# Antibody variants against an SCP2 domain-containing protein

The target was an SCP2 domain-containing protein from Actinomycetes: MVATVDQCRAAVLRLAERIATDKRAAGFDRTISAAVTDLGVVFHGRLRDGVLQEISTHPATDAVPAAQVRLELRGDDLLALASGRLSFVESWLTGRIRIQASLGDLLQLRKLL

The starting antibody Fv, numbered sequentially along each chain, was: VH: QVQLVQSGAEVKKPGSSVKVSCKASGGSIIGLIINWVRQAPGQGLEWMGGILLSSGATNYAQKFQGRVTITADKSTSTAYMELSSLRSEDTAVYYCAREDLFAPYGSDYFDVWGQGTTVTVSS VL: QSVLTQPPSASGTPGQRVTISCSGSSSNIENMGVNWYQQLPGTAPKLLIYDNNKRPSGVPDRFSGSKSGTSASLAISGLQSEDEADYYCAAFDSSLNLWVFGGGIKLTVL

Computed backbone of the complex, before any changes:
Amino acid sequence: MVATVDQCRAAVLRLAERIATDKRAAGFDRTISAAVTDLGVVFHGRLRDGVLQEISTHPATDAVPAAQVRLELRGDDLLALASGRLSFVESWLTGRIRIQASLGDLLQLRKLL
Amino acid sequence: QVQLVQSGAEVKKPGSSVKVSCKASGGSIIGLIINWVRQAPGQGLEWMGGILLSSGATNYAQKFQGRVTITADKSTSTAYMELSSLRSEDTAVYYCAREDLFAPYGSDYFDVWGQGTTVTVSS
Amino acid sequence: QSVLTQPPSASGTPGQRVTISCSGSSSNIENMGVNWYQQLPGTAPKLLIYDNNKRPSGVPDRFSGSKSGTSASLAISGLQSEDEADYYCAAFDSSLNLWVFGGGIKLTVL
């Protein structure tokens, strides 16, 4: 089944709700983007103290705001990540998800996803 | 099992640099993070920084920012820590320690340690 | 000064129970958890406790860890002469985005 942009947006919001209940998210403040490669869109937001704020969606062809943490993945993988069917670390290590981030940010995100 | 083997002891003059190596063997380098921790004589453990071998992503303690450079050669599973502008206070044992990004539940800890490299800074 | 605070020393006699403390903050121990490392004289540190209270394989169950708020404790029951070592608490600090160690505590077995 091919994921839609609306399904991916809902998955982003579900991930945000899960992160909001995790006290390990306290003190983390980063801009994050997720490029959904098969759908040609980029989600952008700010994760601050467990709350994903300033959420926007951009066509991949447009100039997208810079992000301190940048993810690239397929829509189906975003849905699977949000539902807990896909492990963040395993997906990153196997190349299903590409990530650009500092080591400290990777370590904190690993705990939240 | 994973092992970390470090380069041998060094004697250095003030103002010079030292580069310590840490070679990982017996395991996958995927998810391998090498942390550097030093211990001055009679003192406690002090985290200096770390590197994810696969990407080269680093993190540094602010105290060492600008003097420490941590690099990796993933083809040889080796991390390097270079400390510049050495002072007598940098005399210490320098350890490398493994952290596994793949640890379950996001657990983070240093489960395998190198044998340590003694660096002596004297004139 | 250390982000994590430990008393400098402790002592006990063989067979006794000793508790070693570590004090931190909400950005480290409370929210991120605590690990404990043992360093025997002349050796590299060794992981003793992770995720507050978990033992890696090969660590005897007479070592136990606990955490309450911003403080952590390592308990050693049935104290043995080979337990004479330095003990360090460690945590990731989410605000500093880095690892911090306590100053260490020297345990003497009399």
């Amino acid at each position: 089944m091919v994921a839609t942009v609306d399904q991916c947006r809902a998955a982003v919001l579900r991930l945000a709700e899960r992160i909001a209940t995790d006290k390990r998210a306290a003190g983390f403040d980063r801009t994050i983007s997720a490029a959904v490669t098969d759908l040609g869109v980029v989600f952008h937001g700010r994760l601050r103290d467990g709350v994903l704020q300033e959420i926007s969606t951009h066509p991949a062809t447009d100039a997208v705001p810079a992000a301190q943490v940048r993810l690239e993945l397929r829509g189906d993988d975003l849905l699977a990540l949000a539902s807990g069917r896909l492990s963040f670390v395993e997906s990153w290590l196997t190349g299903r998800i590409r990530i650009q981030a500092s080591l400290g940010d990777l370590l904190q995100l690993r705990k939240l996803l | 099992q994973v092992q970390l083997v470090q380069s041998g002891a060094e004697v250095k003059k003030p103002g010079s640099s030292v580069k310590v190596s840490c070679k990982a063997s017996g395991g996958s380098i995927i998810g391998l993070i090498i942390n550097w921790v030093r211990q001055a004589p009679g003192q406690g453990l002090e985290w200096m920084g770390g590197i994810l071998l696969s990407s080269g992503a680093t993190n540094y303690a602010q105290k060492f920012q600008g003097r420490v450079t941590i690099t990796a050669d993933k083809s040889t599973s080796t991390a390097y820590m270079e400390l510049s502008s050495l002072r007598s206070e940098d005399t210490a044992v320098y350890y490398c320690a493994r952290e596994d990004l793949f640890a379950p539940y996001g657990s983070d800890y240093f489960d395998v340690w190198g044998q340590g490299t003694t660096v002596t800074v004297s004139s | 000064q250390s982000v994590l605070t430990q008393p400098p020393s402790a002592s006990g006699t063989p067979g006794q129970r000793v508790t070693i403390s570590c004090s931190g903050s909400s950005s480290n121990i409370e929210n991120m958890g605590v690990n404990w490392y043992q360093q025997l004289p002349g050796t590299a540190p060794k992981l003793l406790i992770y995720d507050n209270n978990k033992r890696p394989s090969g660590v005897p169950d007479r070592f136990s860890g606990s955490k309450s708020g911003t403080s952590a404790s390592l308990a050693i029951s049935g104290l043995q002469s080979e337990d004479e070592a330095d003990y360090y608490c460690a945590a990731f600090d989410s605000s500093l985005n880095l690892w911090v160690f306590g100053g260490g505590i020297k345990l003497t077995v009399l």

All structures and outcomes here were computed, and none was measured in an experiment.

## Light CDR3 and the base of heavy CDR3

The first trial made heavy Tyr105→Gln + heavy Gly106→Gln + light Asn97→Tyr. Heavy Tyr105 and Gly106 had grazed target Arg24 and Arg110/Lys111, respectively, while light Asn97 lay against target Gly104 and hydrogen-bonded to Asp105 and Gln108. Predicted binding was essentially unchanged, so the start remained the template, the best design so far. Heavy Gln106 reached target Arg110 and Lys111, and light Tyr97 switched to target Gly27 through Arg30, perhaps trading one useful site for another.

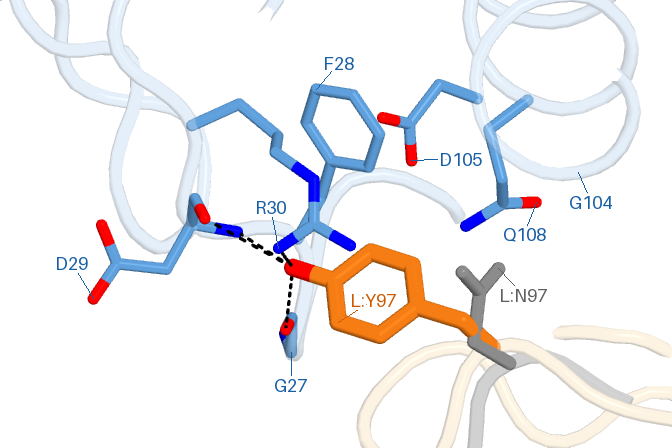
Light Asn97→Tyr near target Gly27 through Arg30, Asp105 and Gln108, with the old side chain gray, the new one orange and target residues blue. Throughout, dashed lines are the polar contacts of just the one model drawn; the text counts only contacts that most of the models share.

Next came heavy Glu99→Arg + light Phe92→Arg + light Asn97→Tyr. Heavy Glu99 had rested on target Leu107, and both light residues had contacted target Gly104 and Gln108. Computed binding went down sharply. The variant could not be placed reliably, leaving no contacts to interpret, though added positive charge near target Arg110 and Lys111 was a plausible cause.

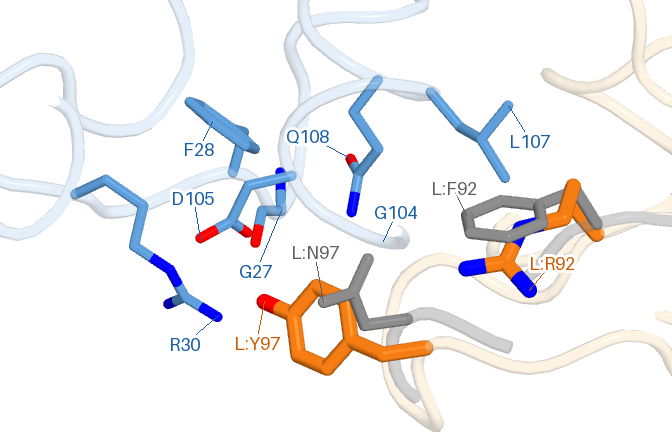
Light Asn97→Tyr and Phe92→Arg, overlaid on the template's pose near target Arg30, Gly104, Leu107 and Gln108.

Heavy Glu99→Gln alone then altered the residue lying against target Leu107. This was predicted to be advantageous, and the variant became the template. Heavy Gln99 only brushed that leucine, so new contacts did not explain the gain. A neutral amide may have been easier than a charged group to shield from water beside a hydrophobic side chain.

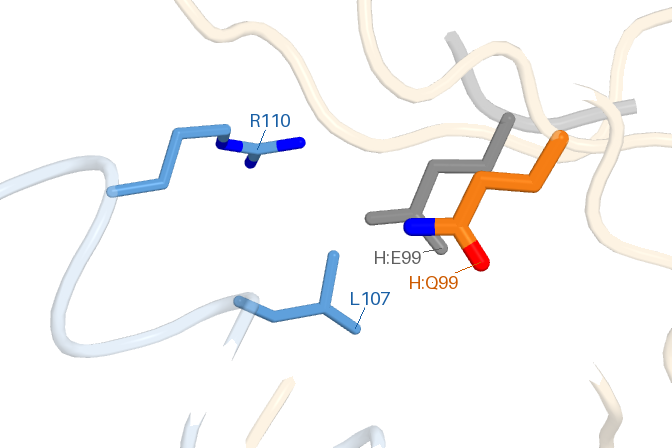
Heavy Glu99→Gln beside target Leu107 and Arg110.

## Heavy CDR2 and CDR3 around target Trp92

The fourth trial combined heavy Ala57→Asp + heavy Tyr105→Gly + light Leu98→Gly. Heavy Ala57 had skimmed target Ala101 through Leu103 and Leu106, while the others had no persistent target contact. Predicted binding improved, and all three changes were carried forward. Heavy Asp57 made only glancing contact and the glycines nothing steady, but heavy Ile33, Leu52 and Asn59 settled onto target Leu107, Leu103 and Gly104, respectively, as some other contacts lapsed. The benefit may have come indirectly, from how the loops sat.

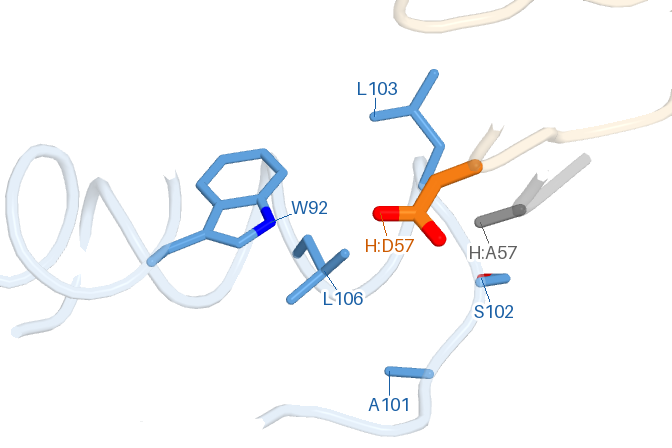
Heavy Ala57→Asp near target Trp92, Ala101, Leu103 and Leu106.

Heavy Leu101→Phe enlarged a side chain nestled against target Trp92, Leu93 and Arg110. The change was predicted to be tolerated, without a gain, and the template kept leucine. The ring met target Trp92, Leu106, Leu107 and Arg110, but contact with Leu93 faded and heavy Ile33 left target Leu107. Packing seemed to have been redistributed to no net effect.

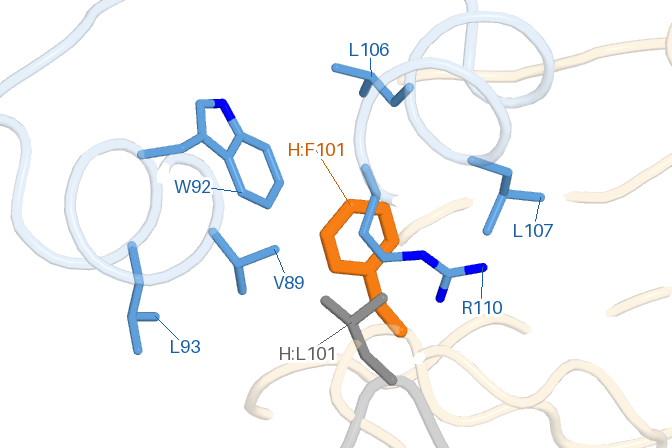
Heavy Leu101→Phe among target Trp92, Leu93, Leu106, Leu107 and Arg110.

Heavy Phe102→Arg + heavy Gly106→Gln + light Trp99→Ser followed. Heavy Phe102 had leaned on target Val89 and Leu93, the backbone of heavy Gly106 had hydrogen-bonded to target Arg110 and Lys111, and light Trp99 had no lasting target partner. Computed binding went up, making this the new template. Heavy Arg102 formed a salt bridge with target Glu90 while still touching Leu93, and heavy Gln106 hydrogen-bonded to target Arg24 and lay along Lys111. Light Ser99 stayed out of contact, though light Asn31, Met32 and Phe92 gained packing. The new polar pairings may have helped, but no single change could be credited.

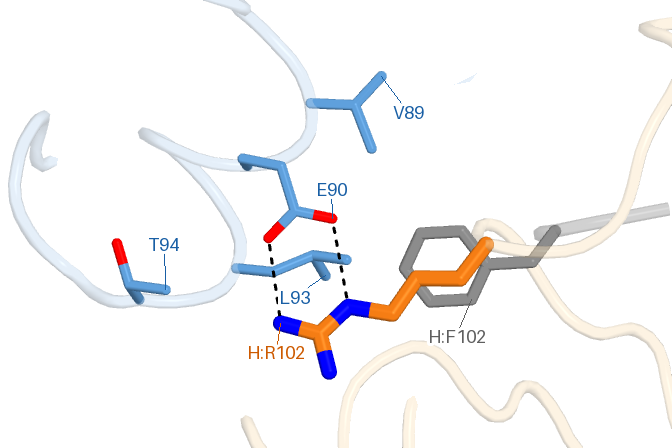
Heavy Phe102→Arg beside target Val89, Glu90, Leu93 and Thr94.

The seventh trial made heavy Asp57→Gly + heavy Leu101→Glu + light Phe92→Tyr. Heavy Asp57 had been loosely engaged, heavy Leu101 had covered target Trp92, Leu93 and Arg110, and light Phe92 had sat on target Leu107 and Gln108. The combination was predicted to impair binding. Heavy Glu101 formed a salt bridge with target Arg110 but gave up its hydrophobic contacts, and light Tyr92 exchanged target Leu107 for a hydrogen bond to the Gly104 backbone. These polar links probably failed to repay the lost packing.

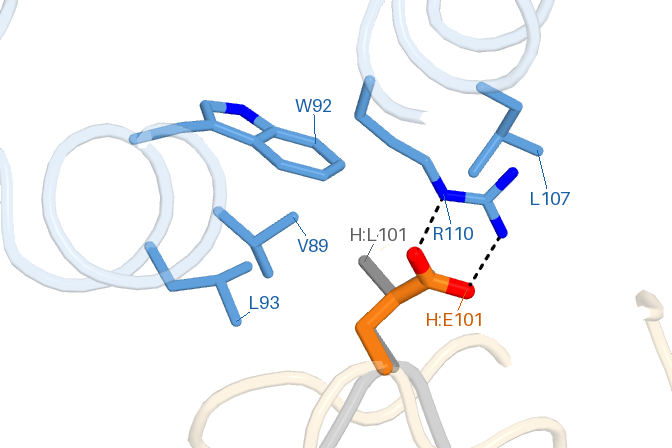
Heavy Leu101→Glu near target Trp92, Leu93 and Arg110.

Heavy Leu52→Tyr + heavy Leu101→Trp + heavy Arg102→Tyr put aromatic rings around target Leu93. All the old residues had touched it, with the leucines also meeting target Trp92 and the arginine Glu90. The variant was expected to be a weaker binder. Heavy Trp101 spread widely, reaching target Phe88 and Val89, and heavy Tyr102 hydrogen-bonded to target Glu90. However, heavy Tyr52 lost target Leu103, and heavy Ile33 and light Phe92 lost target Leu107, suggesting that the combined bulk displaced useful neighbors.

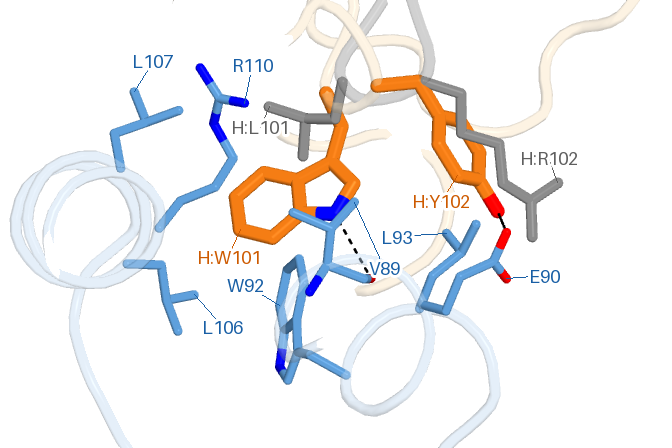
Heavy Leu101→Trp and Arg102→Tyr near target Val89, Glu90, Trp92, Leu93 and Leu107.

## The charged contacts and the edge of heavy CDR2

The ninth trial introduced heavy Asp57→Leu + heavy Gln106→Gly + heavy Asp108→Asn. Heavy Asp57 had skirted the patch around target Leu103, heavy Gln106 had engaged target Arg24 and Lys111, and heavy Asp108 had formed salt bridges with target Arg110 and Lys111. Predicted binding was reduced. Heavy Leu57 remained peripheral, while heavy Asn108 and the heavy Gly106 backbone hydrogen-bonded to target Arg110. Lost charge pairing was a likely cause, although this trial did not isolate it.

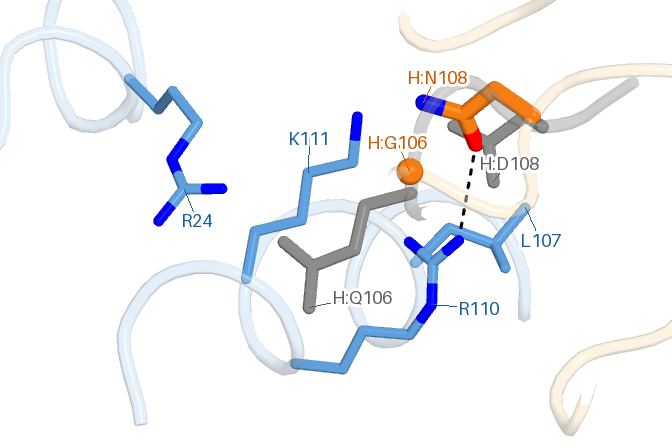
Heavy Gln106→Gly and Asp108→Asn near target Arg24, Arg110 and Lys111.

Heavy Gln99→Glu + heavy Arg102→Phe + heavy Gln106→Gly restored starting residues. In the template, these positions had touched target Leu107/Arg110 faintly, Glu90/Leu93 and Arg24/Lys111, respectively. Together the changes were predicted to be damaging. Heavy Phe102 returned to target Val89 and Leu93, the links to target Glu90 and Arg24 from the changed residues vanished, and heavy Asp108 lost its salt bridge to target Arg110. The restored charge at heavy position 99 may also have hurt, given its earlier test alone.

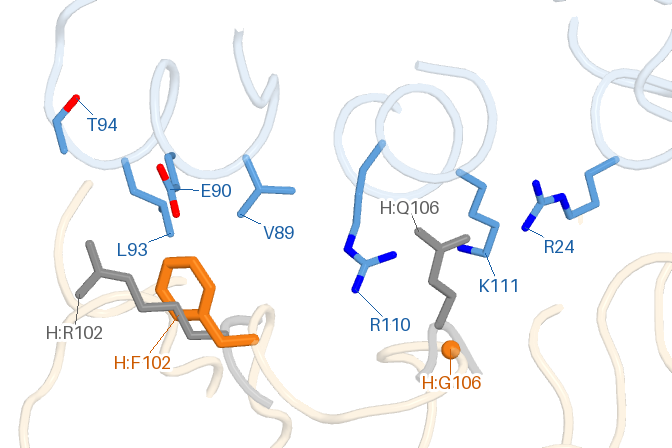
Heavy Arg102→Phe and Gln106→Gly near target Arg24, Glu90, Leu93 and Lys111.

Heavy Asp57→Phe replaced a residue in fleeting contact with target Trp92, Ala101, Leu103 and Leu106. Computed binding held about level, and the template stayed. The ring lodged against target Ile99 and Leu106 while heavy Ile33 slipped off target Leu107, so gain and loss may have canceled.

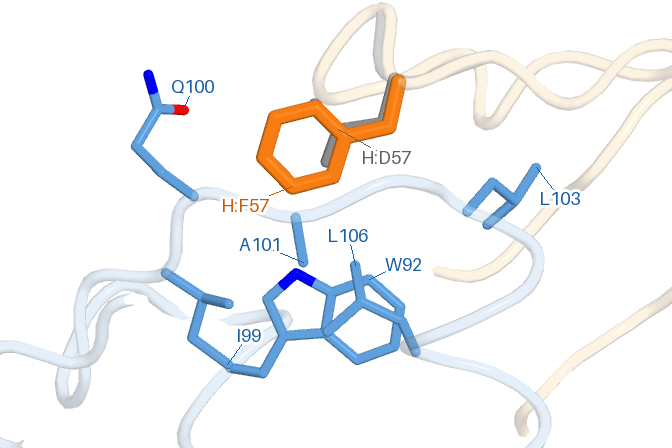
Heavy Asp57→Phe near target Trp92, Ile99, Leu103 and Leu106.

Heavy Asp108→Asn was then tried alone, neutralizing the partner of target Arg110 and Lys111. Computed binding went down. Heavy Asn108 offered a hydrogen bond to target Arg110 in place of the salt bridges, and new backbone bonds from heavy Gln106 and Ser107 to that arginine apparently did not compensate. Because Asp and Asn are nearly the same shape, the negative charge was probably what mattered.

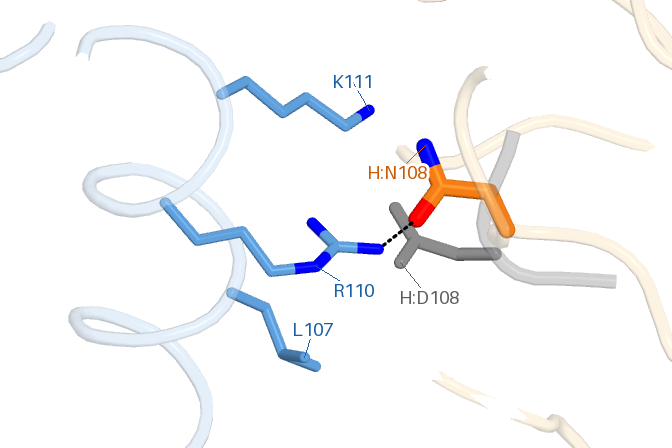
Heavy Asp108→Asn beside target Leu107, Arg110 and Lys111.

Heavy Arg102→Tyr neutralized another charged residue, which had paired with target Glu90 and rested on Leu93. Predicted binding was about the same, and the template retained arginine. The tyrosine lay against both target residues. The salt bridge therefore seemed replaceable, at least by a large side chain covering the same surface.

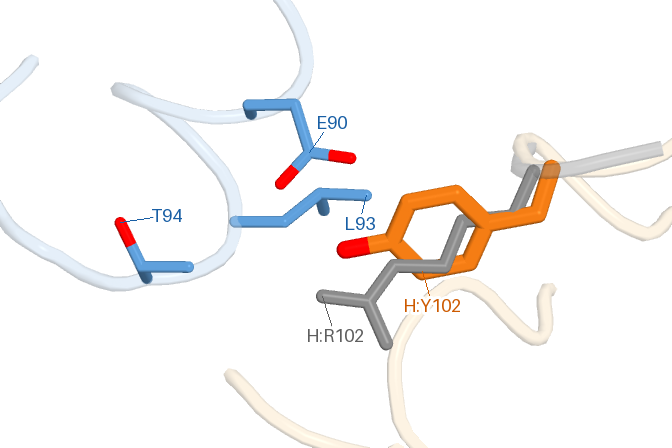
Heavy Arg102→Tyr beside target Glu90, Leu93 and Thr94.

## The CDR1 loops and the surface around target Gln108

Another trial joined heavy Ile30→Phe + heavy Arg102→Asn + light Phe92→Asp. Both heavy residues had contacted target Leu93, the arginine also Glu90, while light Phe92 had covered target Leu107 and Gln108. The result was expected to be a weaker binder. Heavy Phe30 reached target Leu93 and Thr94, but heavy Asn102 scarcely met the target, and light Asp92 swapped its packing for a salt bridge to target Lys111. The shorter polar side chains probably left too much hydrophobic surface uncovered.

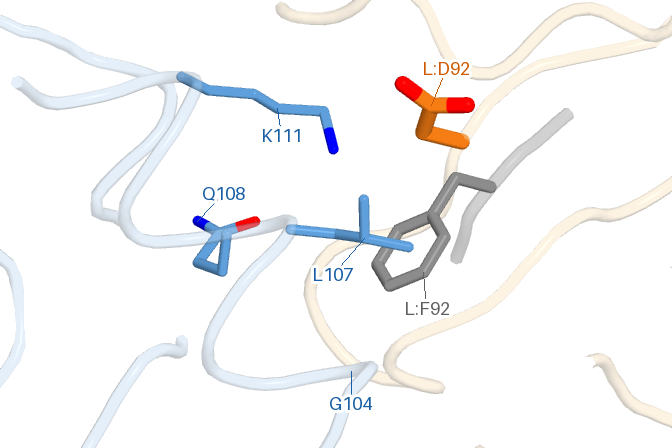
Light Phe92→Asp near target Gly104, Leu107, Gln108 and Lys111.

Heavy Asn59→Tyr + heavy Gly105→Glu + light Met32→Trp added size at each position. Heavy Asn59 had sat on target Leu103 and Gly104, heavy Gly105 had grazed target Arg110, and light Met32 had touched target Arg24 and Lys111. The set was predicted to be tolerated but no better, and was not kept. Heavy Tyr59 added target Leu107, light Trp32 added target Gln108, and the heavy Glu105 backbone bonded to target Lys111. Meanwhile heavy Gln106 and light Asn31 let go of target Arg24, possibly offsetting those additions.

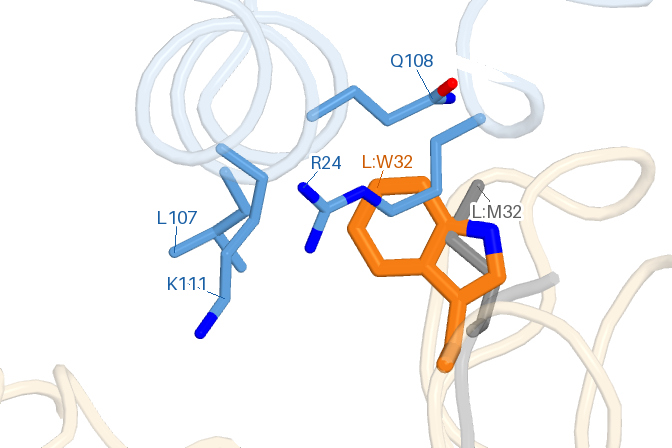
Light Met32→Trp near target Arg24, Gln108 and Lys111.

## The whole interface

The best design came from the sixth trial, and its predicted binding was greatly improved over the start, with a confidently modeled interface. It carried heavy Ala57→Asp + Glu99→Gln + Phe102→Arg + Tyr105→Gly + Gly106→Gln and light Leu98→Gly + Trp99→Ser.

Its sequence was: VH: QVQLVQSGAEVKKPGSSVKVSCKASGGSIIGLIINWVRQAPGQGLEWMGGILLSSGDTNYAQKFQGRVTITADKSTSTAYMELSSLRSEDTAVYYCARQDLRAPGQSDYFDVWGQGTTVTVSS VL: QSVLTQPPSASGTPGQRVTISCSGSSSNIENMGVNWYQQLPGTAPKLLIYDNNKRPSGVPDRFSGSKSGTSASLAISGLQSEDEADYYCAAFDSSLNGSVFGGGIKLTVL

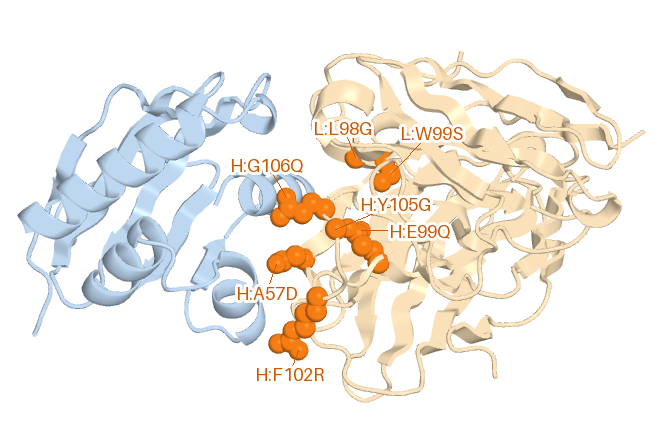
The whole final complex, with the target pale blue, the binder pale orange and side chains that differ from the start as orange spheres.

The predictions favored hydrophobic cover for target Trp92, Leu93, Leu103 and Leu107, supplied by heavy Ile30, Ile33, Leu52 and Leu101 and light Phe92. Single changes gave the clearest support to a negative charge at heavy 108, facing target Arg110 and Lys111, and to neutral Gln over Glu at heavy 99. Heavy 101 accepted Leu or Phe, heavy 102 Arg or Tyr, and heavy 57 residues as different as Asp and Phe. Alongside these, heavy Gln106 and light Asn31 and Met32 met target Arg24, while light Asn97 hydrogen-bonded to target Asp105 and Gln108.

The predictions argued against neutralizing heavy Asp108. Less certainly, because the changes came in groups, they disfavored charges at heavy 101 or light 92, Arg at heavy 99, and several bulky rings crowded around target Leu93. Overall, they favored keeping the hydrophobic packing intact over trading it for a new salt bridge.